Interviewer: How does an antibody grip a surface where charged side chains and exposed backbone surround a small hydrophobic patch? That is the problem at this site on the FAD-binding domain of Aspergillus niger nitrate reductase [NADPH].

The target sequence is: KSWTKATLVKRTDVSWDTRIFTFQLQHDKQTLGLPIGQHLMIKVADPTSKEAIIRSYTPISDTNQEGTMDLLVKIYFDTPTVKGGKMTMALEKLALGSEIDCKGPTGRFEYL

The starting antibody Fv is: VH: QVQLQESGPGLVKPSQTLSLTCSFSGFSLSTKDMAVGWIRQPSGKGLEWLAYIFYNDVPMYNPSLKSRLTISKDTSKNQVSLKITSVTAADTAVYFCARVYDGVIDYWGQGTLVTVSS VL: DIQMTQSTSSLSASVGDRVTITCRASQRINGHLAWYQQKPGKAVKLLIYYATNLQSGVPSRFSGSGSGTDYTLTISSLQQEDFATYFCQQIYDIPPTFGQGTKLEIK

In silico complex, binder last:
Amino acid sequence: KSWTKATLVKRTDVSWDTRIFTFQLQHDKQTLGLPIGQHLMIKVADPTSKEAIIRSYTPISDTNQEGTMDLLVKIYFDTPTVKGGKMTMALEKLALGSEIDCKGPTGRFEYL
Amino acid sequence: QVQLQESGPGLVKPSQTLSLTCSFSGFSLSTKDMAVGWIRQPSGKGLEWLAYIFYNDVPMYNPSLKSRLTISKDTSKNQVSLKITSVTAADTAVYFCARVYDGVIDYWGQGTLVTVSS
Amino acid sequence: DIQMTQSTSSLSASVGDRVTITCRASQRINGHLAWYQQKPGKAVKLLIYYATNLQSGVPSRFSGSGSGTDYTLTISSLQQEDFATYFCQQIYDIPPTFGQGTKLEIK
Repeated sequence: KSWTKATLVKRTDVSWDTRIFTFQLQHDKQTLGLPIGQHLMIKVADPTSKEAIIRSYTPISDTNQEGTMDLLVKIYFDTPTVKGGKMTMALEKLALGSEIDCKGPTGRFEYL
Repeated sequence: QVQLQESGPGLVKPSQTLSLTCSFSGFSLSTKDMAVGWIRQPSGKGLEWLAYIFYNDVPMYNPSLKSRLTISKDTSKNQVSLKITSVTAADTAVYFCARVYDGVIDYWGQGTLVTVSS
Repeated sequence: DIQMTQSTSSLSASVGDRVTITCRASQRINGHLAWYQQKPGKAVKLLIYYATNLQSGVPSRFSGSGSGTDYTLTISSLQQEDFATYFCQQIYDIPPTFGQGTKLEIK
């Protein structure tokens, strides 16, 4: 699978530290096609260094949802003494309209 | 130098469609993280965001107005257009075109007044 | 929608004064905030982006601070040309909403 683009179009607060990030896929009929038990690789640029941050997420949106995908993310914030989660802080700092890269499905499962 | 200029009808009758065009220069809307959009300000009131259209053709609309708004771009002409259907007196405002880079409005047009009057 | 509140609609000060304009968000916006200056007959001008960053070409007497829900714009030594209305805008989520503005009047 190759990297595809997705655009941040909505950020929904669930709680003080938890967001639903809604990304628009490249085509309005596009679905993720994600099998049960598999996940997407998400690539986001570090807001400061611009280096790639890559992590796995399982979207909460239906695998047949068209045009968008939703990621539920708990943000591990920076504190004065401790750096927060690298990817989750990058997502929290991401501007509306910014693109990320996603790739999948990925995962390790036994086929019997 | 970045410039944005709004063009609109001045006067529109209720129930009609308001069409606005932004002509811009000094940048390309094909540049990554770039967008152009529309903000309006009714007389004596606050600013209200309407819509953005991004370099990658993704539109974003104010949810309260989404059913009435259409934004589009013509990159070859350096133009962005906004249509607002079924206008009422509440749509009377100064309409600003704006450039957005990395989520921030960094240049605004002068604005154009549109009055909705029967 | 995230509401942006500028509690002071009008503020008077003298040339040379230190002026502070405040903006409060109805939820955490974590630094996703811009400040703008609007003068009659002129295009709106960006002053501060992402809460603390000074836009190129804006005088260094302007600064921004704040975090979470509470943000301030400071003019360290007010000049005659700073007579204007100042707006904040959150850029955290759709719709990116504006404060109602603070009109700065020079005594």

Designer: It has to cover the patch while finding partners for the polar groups it takes out of water. All structures and binding effects here are model predictions, and experiments might show something different. Numbering runs sequentially along each chain, with antibody residues marked heavy or light. Each trial is compared with the template, the best design so far.

Interviewer: What does light p.Asn30Ala do in CDR-L1?

Designer: It is predicted to bind better and becomes the template. The asparagine hydrogen-bonds to target Glu92, whereas alanine rests against it. Light Tyr92 also loses its contacts with that glutamate, and light His32 its bond to the target Lys93 backbone. A small nonpolar group may fit here more easily, but the contacts alone do not explain the gain.

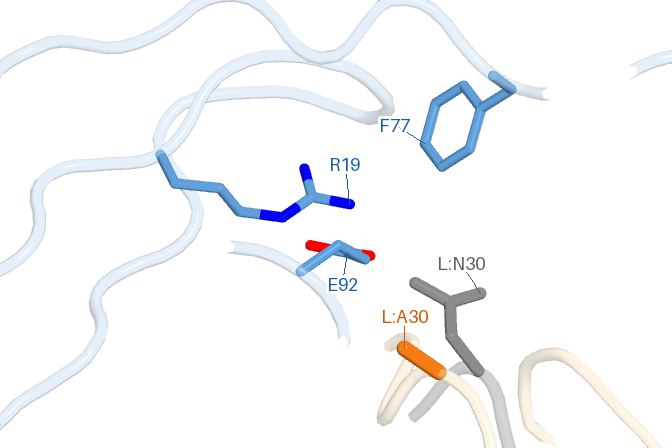
Light p.Asn30Ala, with the old side chain gray, the new one orange, and target Arg19, Phe77 and Glu92 blue. These views use one predicted model apiece and draw its polar contacts as dashes; only those that persist from model to model count as bonds in the text.

Interviewer: And heavy p.Tyr55Trp, in CDR-H2?

Designer: The prediction is about level, so the template stays. Tryptophan lies against target Glu99 as tyrosine does, but without the hydrogen bond, while light Tyr92 regains its bond to target Glu92. Either the lost bond matters little or the changes offset each other.

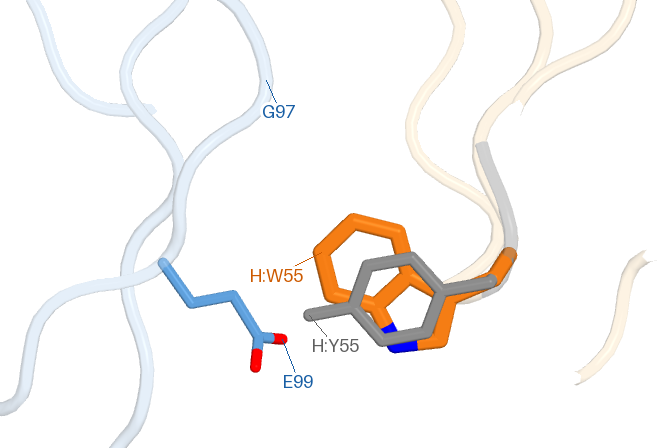
Heavy p.Tyr55Trp beside target Gly97 and Glu99.

Interviewer: How does heavy p.Val58Asn fare in the same loop?

Designer: It comes out behind in the prediction. Valine fits against target Thr7 and Gln24, and asparagine trades that packing for a hydrogen bond to Thr7. An amide is costly to pull out of water, and the new bond probably cannot repay both that cost and the lost packing.

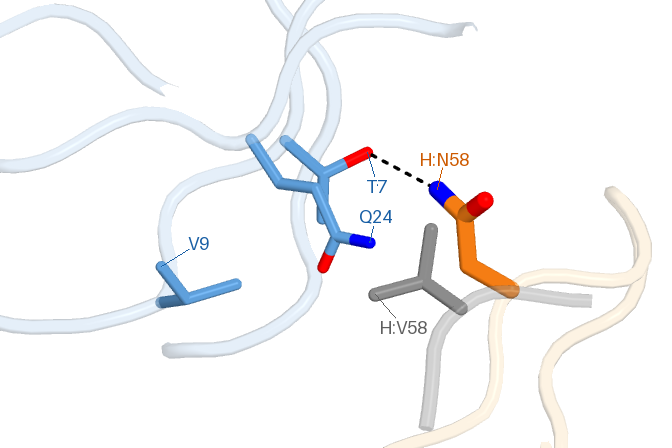
Heavy p.Val58Asn with target Thr7, Val9 and Gln24.

Interviewer: What about heavy p.Tyr55Val, heavy p.Met60Leu and light p.Gln55Arg together?

Designer: The combination is superior by the score, and all three enter the template. Heavy Val55 gives up the tyrosine's contacts with target Glu99, heavy Leu60 covers target Val9 and Leu96 as methionine does, and light position 55, in CDR-L2, has no lasting target contact either way. Meanwhile heavy Lys32 and Asp33 gain hydrogen bonds to the target Glu99 backbone, and Asp33 settles against target Ser98. Removing the bulky ring may let CDR-H1 approach, but this trial cannot assign credit to any one mutation.

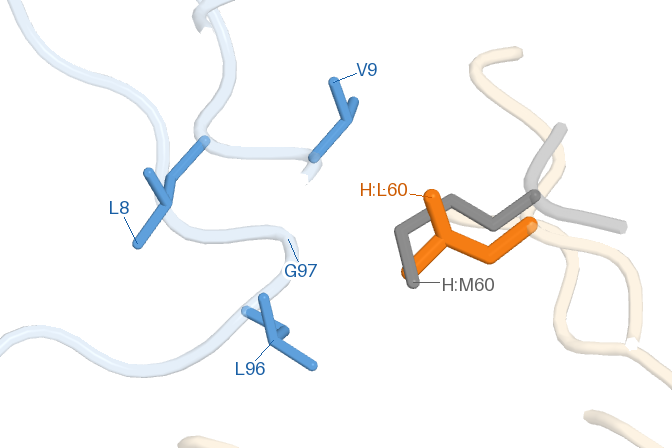
Heavy p.Met60Leu with target Leu8, Val9, Leu96 and Gly97.

Interviewer: What happens in CDR-H1 with heavy p.Asp33Asn?

Designer: The predicted effect is neutral, and aspartate stays. Asparagine keeps both the contact with target Ser98 and the bond to the Glu99 backbone, so neither seems to need a charge. Heavy Lys32 loses its own backbone bond and sits near the similarly charged target Lys5, at no evident net cost.

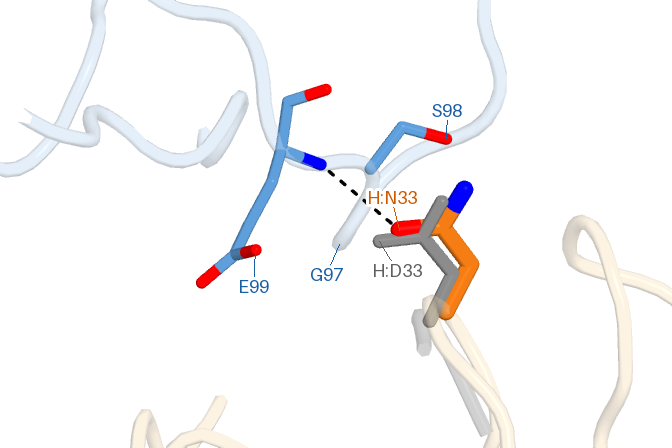
Heavy p.Asp33Asn beside target Gly97, Ser98 and Glu99.

Interviewer: Over in CDR-L3, what comes of light p.Tyr92Leu?

Designer: It is predicted to bind far worse. In the template, this tyrosine lies against target Arg11 and Asp13, hydrogen-bonds to Asp13 and Arg19, and bonds to Arg11 through its own backbone. With leucine, the antibody cannot be placed reliably, so the new contacts are unknown. Leucine lacks both the flat ring and the hydroxyl that seem to suit this charged cluster.

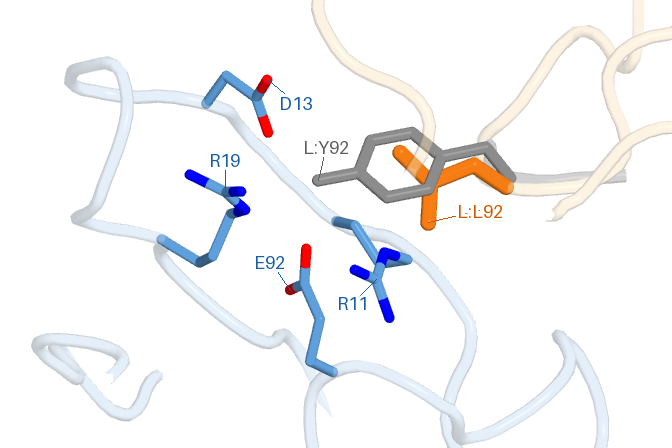
Light p.Tyr92Leu among target Arg11, Asp13, Arg19 and Glu92.

Interviewer: And next door, light p.Asp93Gln?

Designer: It roughly ties with the template and is not kept. Glutamine preserves the hydrogen bond to the target Arg11 backbone but no longer packs against that residue, while light Ile94 gains contact with target Leu96. The bond apparently works with either polar side chain.

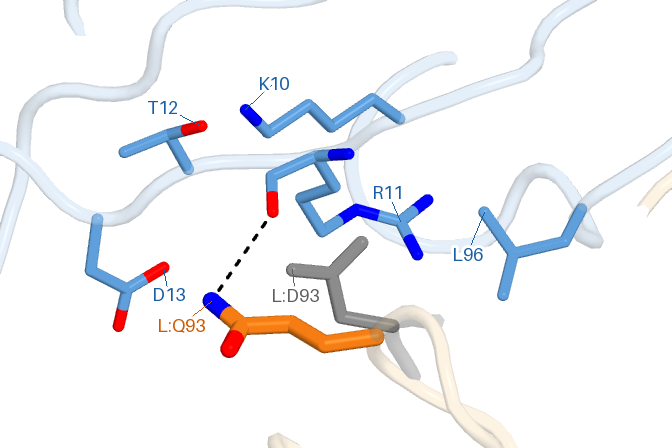
Light p.Asp93Gln with target Lys10, Arg11, Asp13 and Leu96.

Interviewer: What does light p.Tyr92Asp give?

Designer: The predicted effect is strongly negative, and no trustworthy arrangement of the complex emerges. A carboxylate could in principle pair with target Arg11 or Arg19. However, aspartate is much shorter than tyrosine, offers little packing surface, and may be repelled by target Asp13.

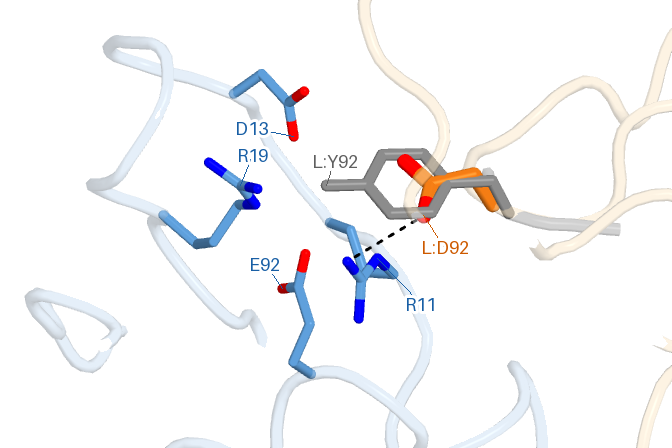
Light p.Tyr92Asp with target Arg11, Asp13, Arg19 and Glu92.

Interviewer: How about light p.Tyr92Ala?

Designer: It is inferior by the score, so tyrosine stays. The backbone bond to target Arg11 survives, but the ring's packing and the bonds to target Asp13 and Arg19 go, as does the packing of light Asp93 against Arg11. The setback is smaller than with leucine or aspartate, perhaps because alanine only removes contacts, while they also introduce an ill-fitting shape or charge.

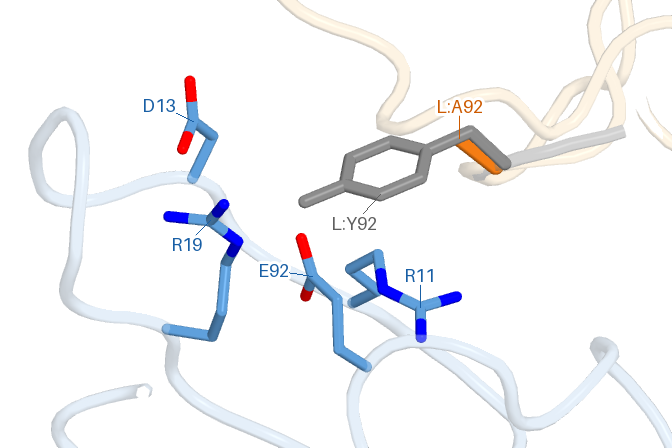
Light p.Tyr92Ala facing target Arg11, Asp13, Arg19 and Glu92.

Interviewer: Further along that loop, what is the effect of light p.Pro96Leu?

Designer: It comes out ahead in the prediction and joins the template. Proline makes no persistent contact with the target, while the new leucine just grazes target Leu96. It may extend the cover over the hydrophobic patch, or losing proline may relax the loop. So faint a contact does not settle the reason.

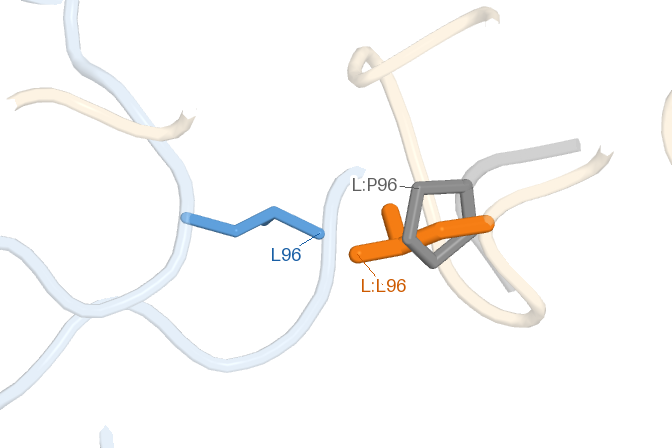
Light p.Pro96Leu and target Leu96.

Interviewer: What does heavy p.Asp33Glu do?

Designer: The prediction hardly moves, and the template is unchanged. Glutamate still meets target Ser98, but both it and heavy Lys32 lack the bonds to the target Glu99 backbone. Light Arg28 also loses its packing against target Trp16. These contacts seem to contribute little on balance.

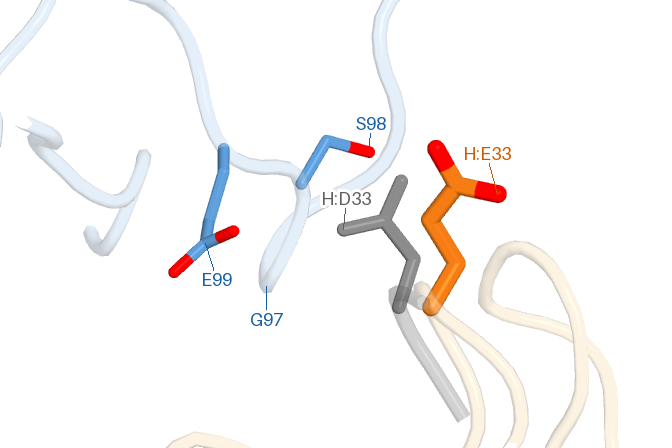
Heavy p.Asp33Glu beside target Gly97, Ser98 and Glu99.

Interviewer: Suppose heavy p.Asp33Leu, heavy p.Asn56Thr and light p.Tyr92Val come together?

Designer: That design falls far behind in the prediction, with no dependable placement on the target. It alters the residues that hold both ends of the site: heavy Asp33 at target Ser98 and Glu99, heavy Asn56 with its hydrogen bonds to target Thr7 and Glu99, and light Tyr92 at the charged cluster. Losing the tyrosine could be enough, given the earlier trials, but the effects cannot be separated.

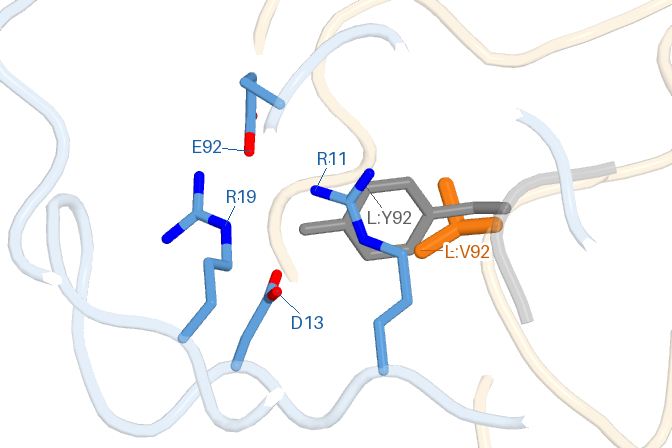
Light p.Tyr92Val with target Arg11, Asp13, Arg19 and Glu92.

Interviewer: And p.Arg28Ser, p.His32Ile and p.Tyr92Glu, all in the light chain?

Designer: Together they are far inferior by the score. In the template, light Arg28 lies against target Trp16 and bonds to its backbone, though near the positive target Arg19. Light His32 bonds to the target Glu92 backbone and leans on Lys93. The variant's structure is too uncertain to show what replaces these contacts. The missing tyrosine is again a suspect, although isoleucine also lacks histidine's hydrogen-bonding side chain.

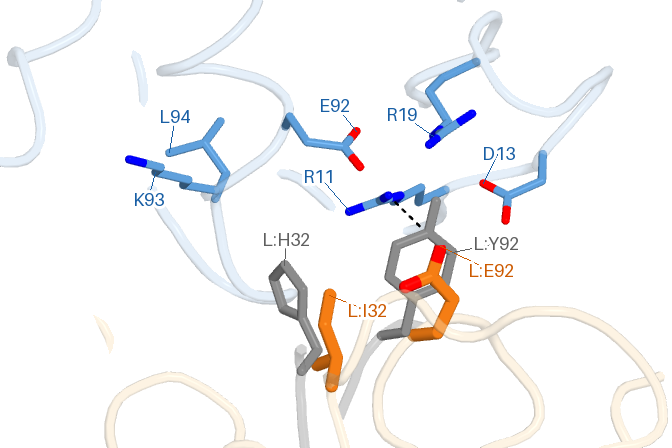
Light p.Tyr92Glu and p.His32Ile with target Arg11, Asp13, Arg19, Glu92 and Lys93.

Interviewer: In the heavy chain, what about p.Asn56Ser, p.Asp102Leu and p.Gly103Leu?

Designer: This set is predicted to bind much worse, and it yields no credible complex. Serine may be too short to bridge target Thr7 and Glu99 as asparagine does. Heavy Asp102 and Gly103, in CDR-H3, only skim target Ala95, and leucines there might crowd the interface or distort the loop. Any of the three could be responsible.

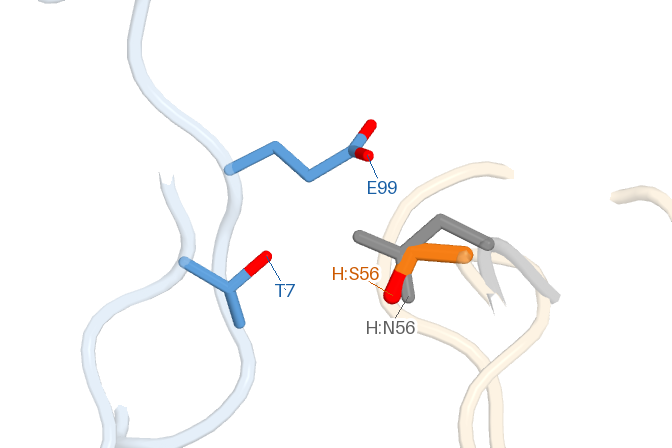
Heavy p.Asn56Ser with target Thr7 and Glu99.

Interviewer: How does heavy p.Asp33Asn behave now that the template carries light Leu96?

Designer: It is again level in the prediction and is not adopted. Its contacts with target Ser98 and Glu99 persist, while heavy Lys32 loses its backbone bond and nears target Lys5. Light Arg28 also leaves target Trp16 for a salt bridge with target Glu92, suggesting that it has alternative positions of similar worth.

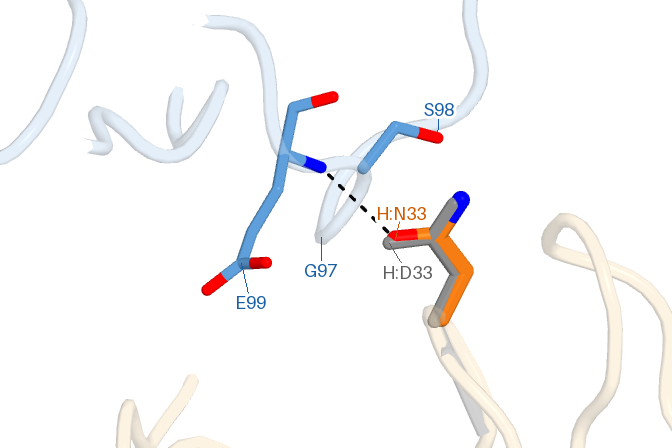
Heavy p.Asp33Asn with target Gly97, Ser98 and Glu99.

Interviewer: What about restoring methionine with heavy p.Leu60Met?

Designer: Predicted binding is about the same, so leucine remains. Both side chains cover target Val9 and Leu96, and light Arg28 swaps its packing against target Trp16 for the salt bridge to Glu92. This suggests that the earlier triple mutation owes its gain more to heavy Val55, light Arg55 or both.

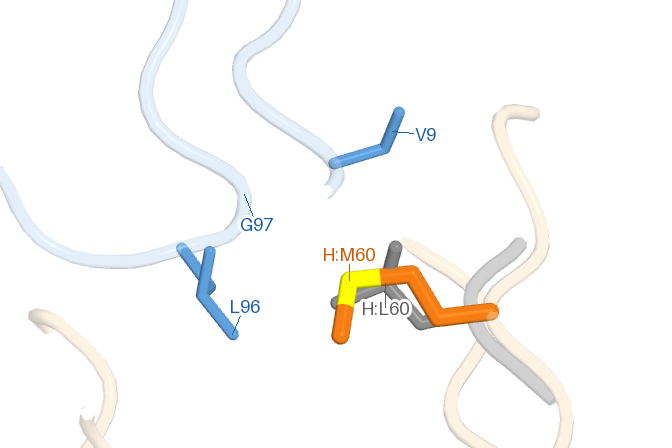
Heavy p.Leu60Met beside target Val9, Leu96 and Gly97.

Interviewer: What does heavy p.Gly103Ala change?

Designer: Very little by the score, and glycine stays. Alanine keeps the glancing contact with target Ala95 and also brushes target Leu96. There seems to be room for a methyl group, but little for it to bury.

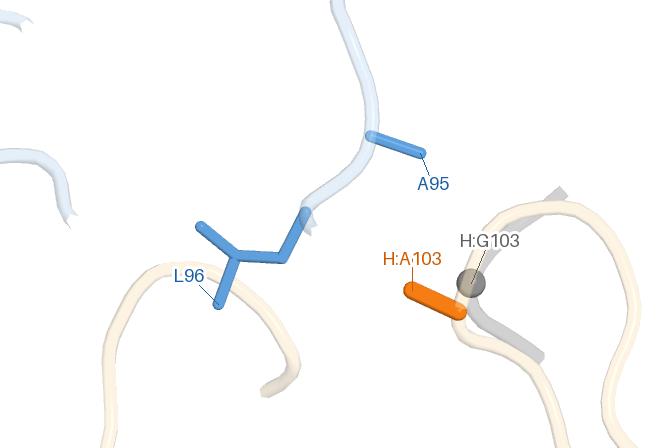
Heavy p.Gly103Ala near target Ala95 and Leu96.

Interviewer: And light p.Ile94Pro?

Designer: It comes out about even in the prediction, leaving the template as it is. Isoleucine lightly touches target Val9, Lys10 and Leu96, whereas proline sits more firmly against Leu96 alone. The closer contact may compensate for the narrower reach.

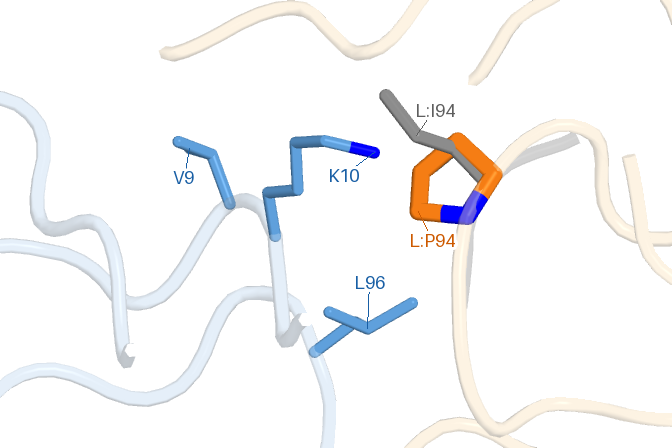
Light p.Ile94Pro with target Val9, Lys10 and Leu96.

Interviewer: Which design is best overall?

Designer: The one carrying heavy p.Tyr55Val and p.Met60Leu with light p.Asn30Ala, p.Gln55Arg and p.Pro96Leu. It is predicted to bind far better than the start, and its interface is modelled with confidence.

Its sequence is: VH: QVQLQESGPGLVKPSQTLSLTCSFSGFSLSTKDMAVGWIRQPSGKGLEWLAYIFVNDVPLYNPSLKSRLTISKDTSKNQVSLKITSVTAADTAVYFCARVYDGVIDYWGQGTLVTVSS VL: DIQMTQSTSSLSASVGDRVTITCRASQRIAGHLAWYQQKPGKAVKLLIYYATNLRSGVPSRFSGSGSGTDYTLTISSLQQEDFATYFCQQIYDIPLTFGQGTKLEIK

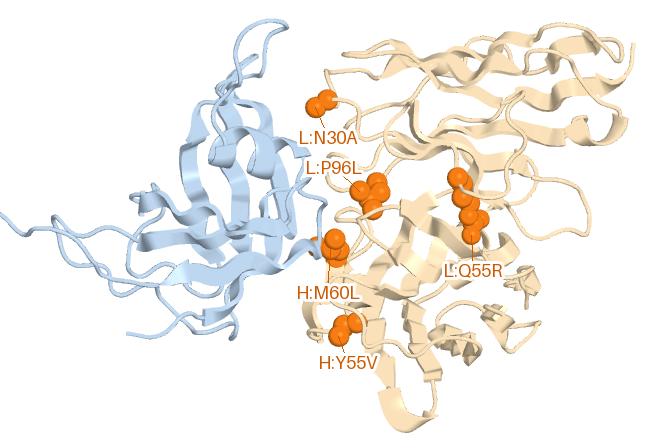
The whole final complex, with the target pale blue, the antibody pale orange, and side chains that differ from the start as orange spheres.

Interviewer: So what does this target want from a binder?

Designer: The predictions most clearly favor tyrosine at light 92, with a ring to lie against target Arg11 and a hydroxyl for Asp13 and Arg19. They also favor nonpolar side chains around the hydrophobic patch: valine at heavy 58 against target Thr7, leucine or methionine at heavy 60 over target Val9 and Leu96, and leucine at light 96. Alanine is preferred to asparagine at light 30, beside target Glu92. Heavy Val55 and light Arg55 are supported only as part of a combination.

Polar side chains complete the modelled interface. Heavy 33 accepts aspartate, asparagine or glutamate, and light 93 accepts glutamine or aspartate, the latter forming a salt bridge with target Lys10 in the final design. Heavy Asn56 and light His32 supply hydrogen bonds that look worth preserving, though neither is varied alone.

The predictions argue against replacing light Tyr92 with an aliphatic or acidic residue, and against trading the packing of heavy Val58 for an amide's hydrogen bond. They also disfavor shortening heavy Asn56 while putting bulky leucines into CDR-H3.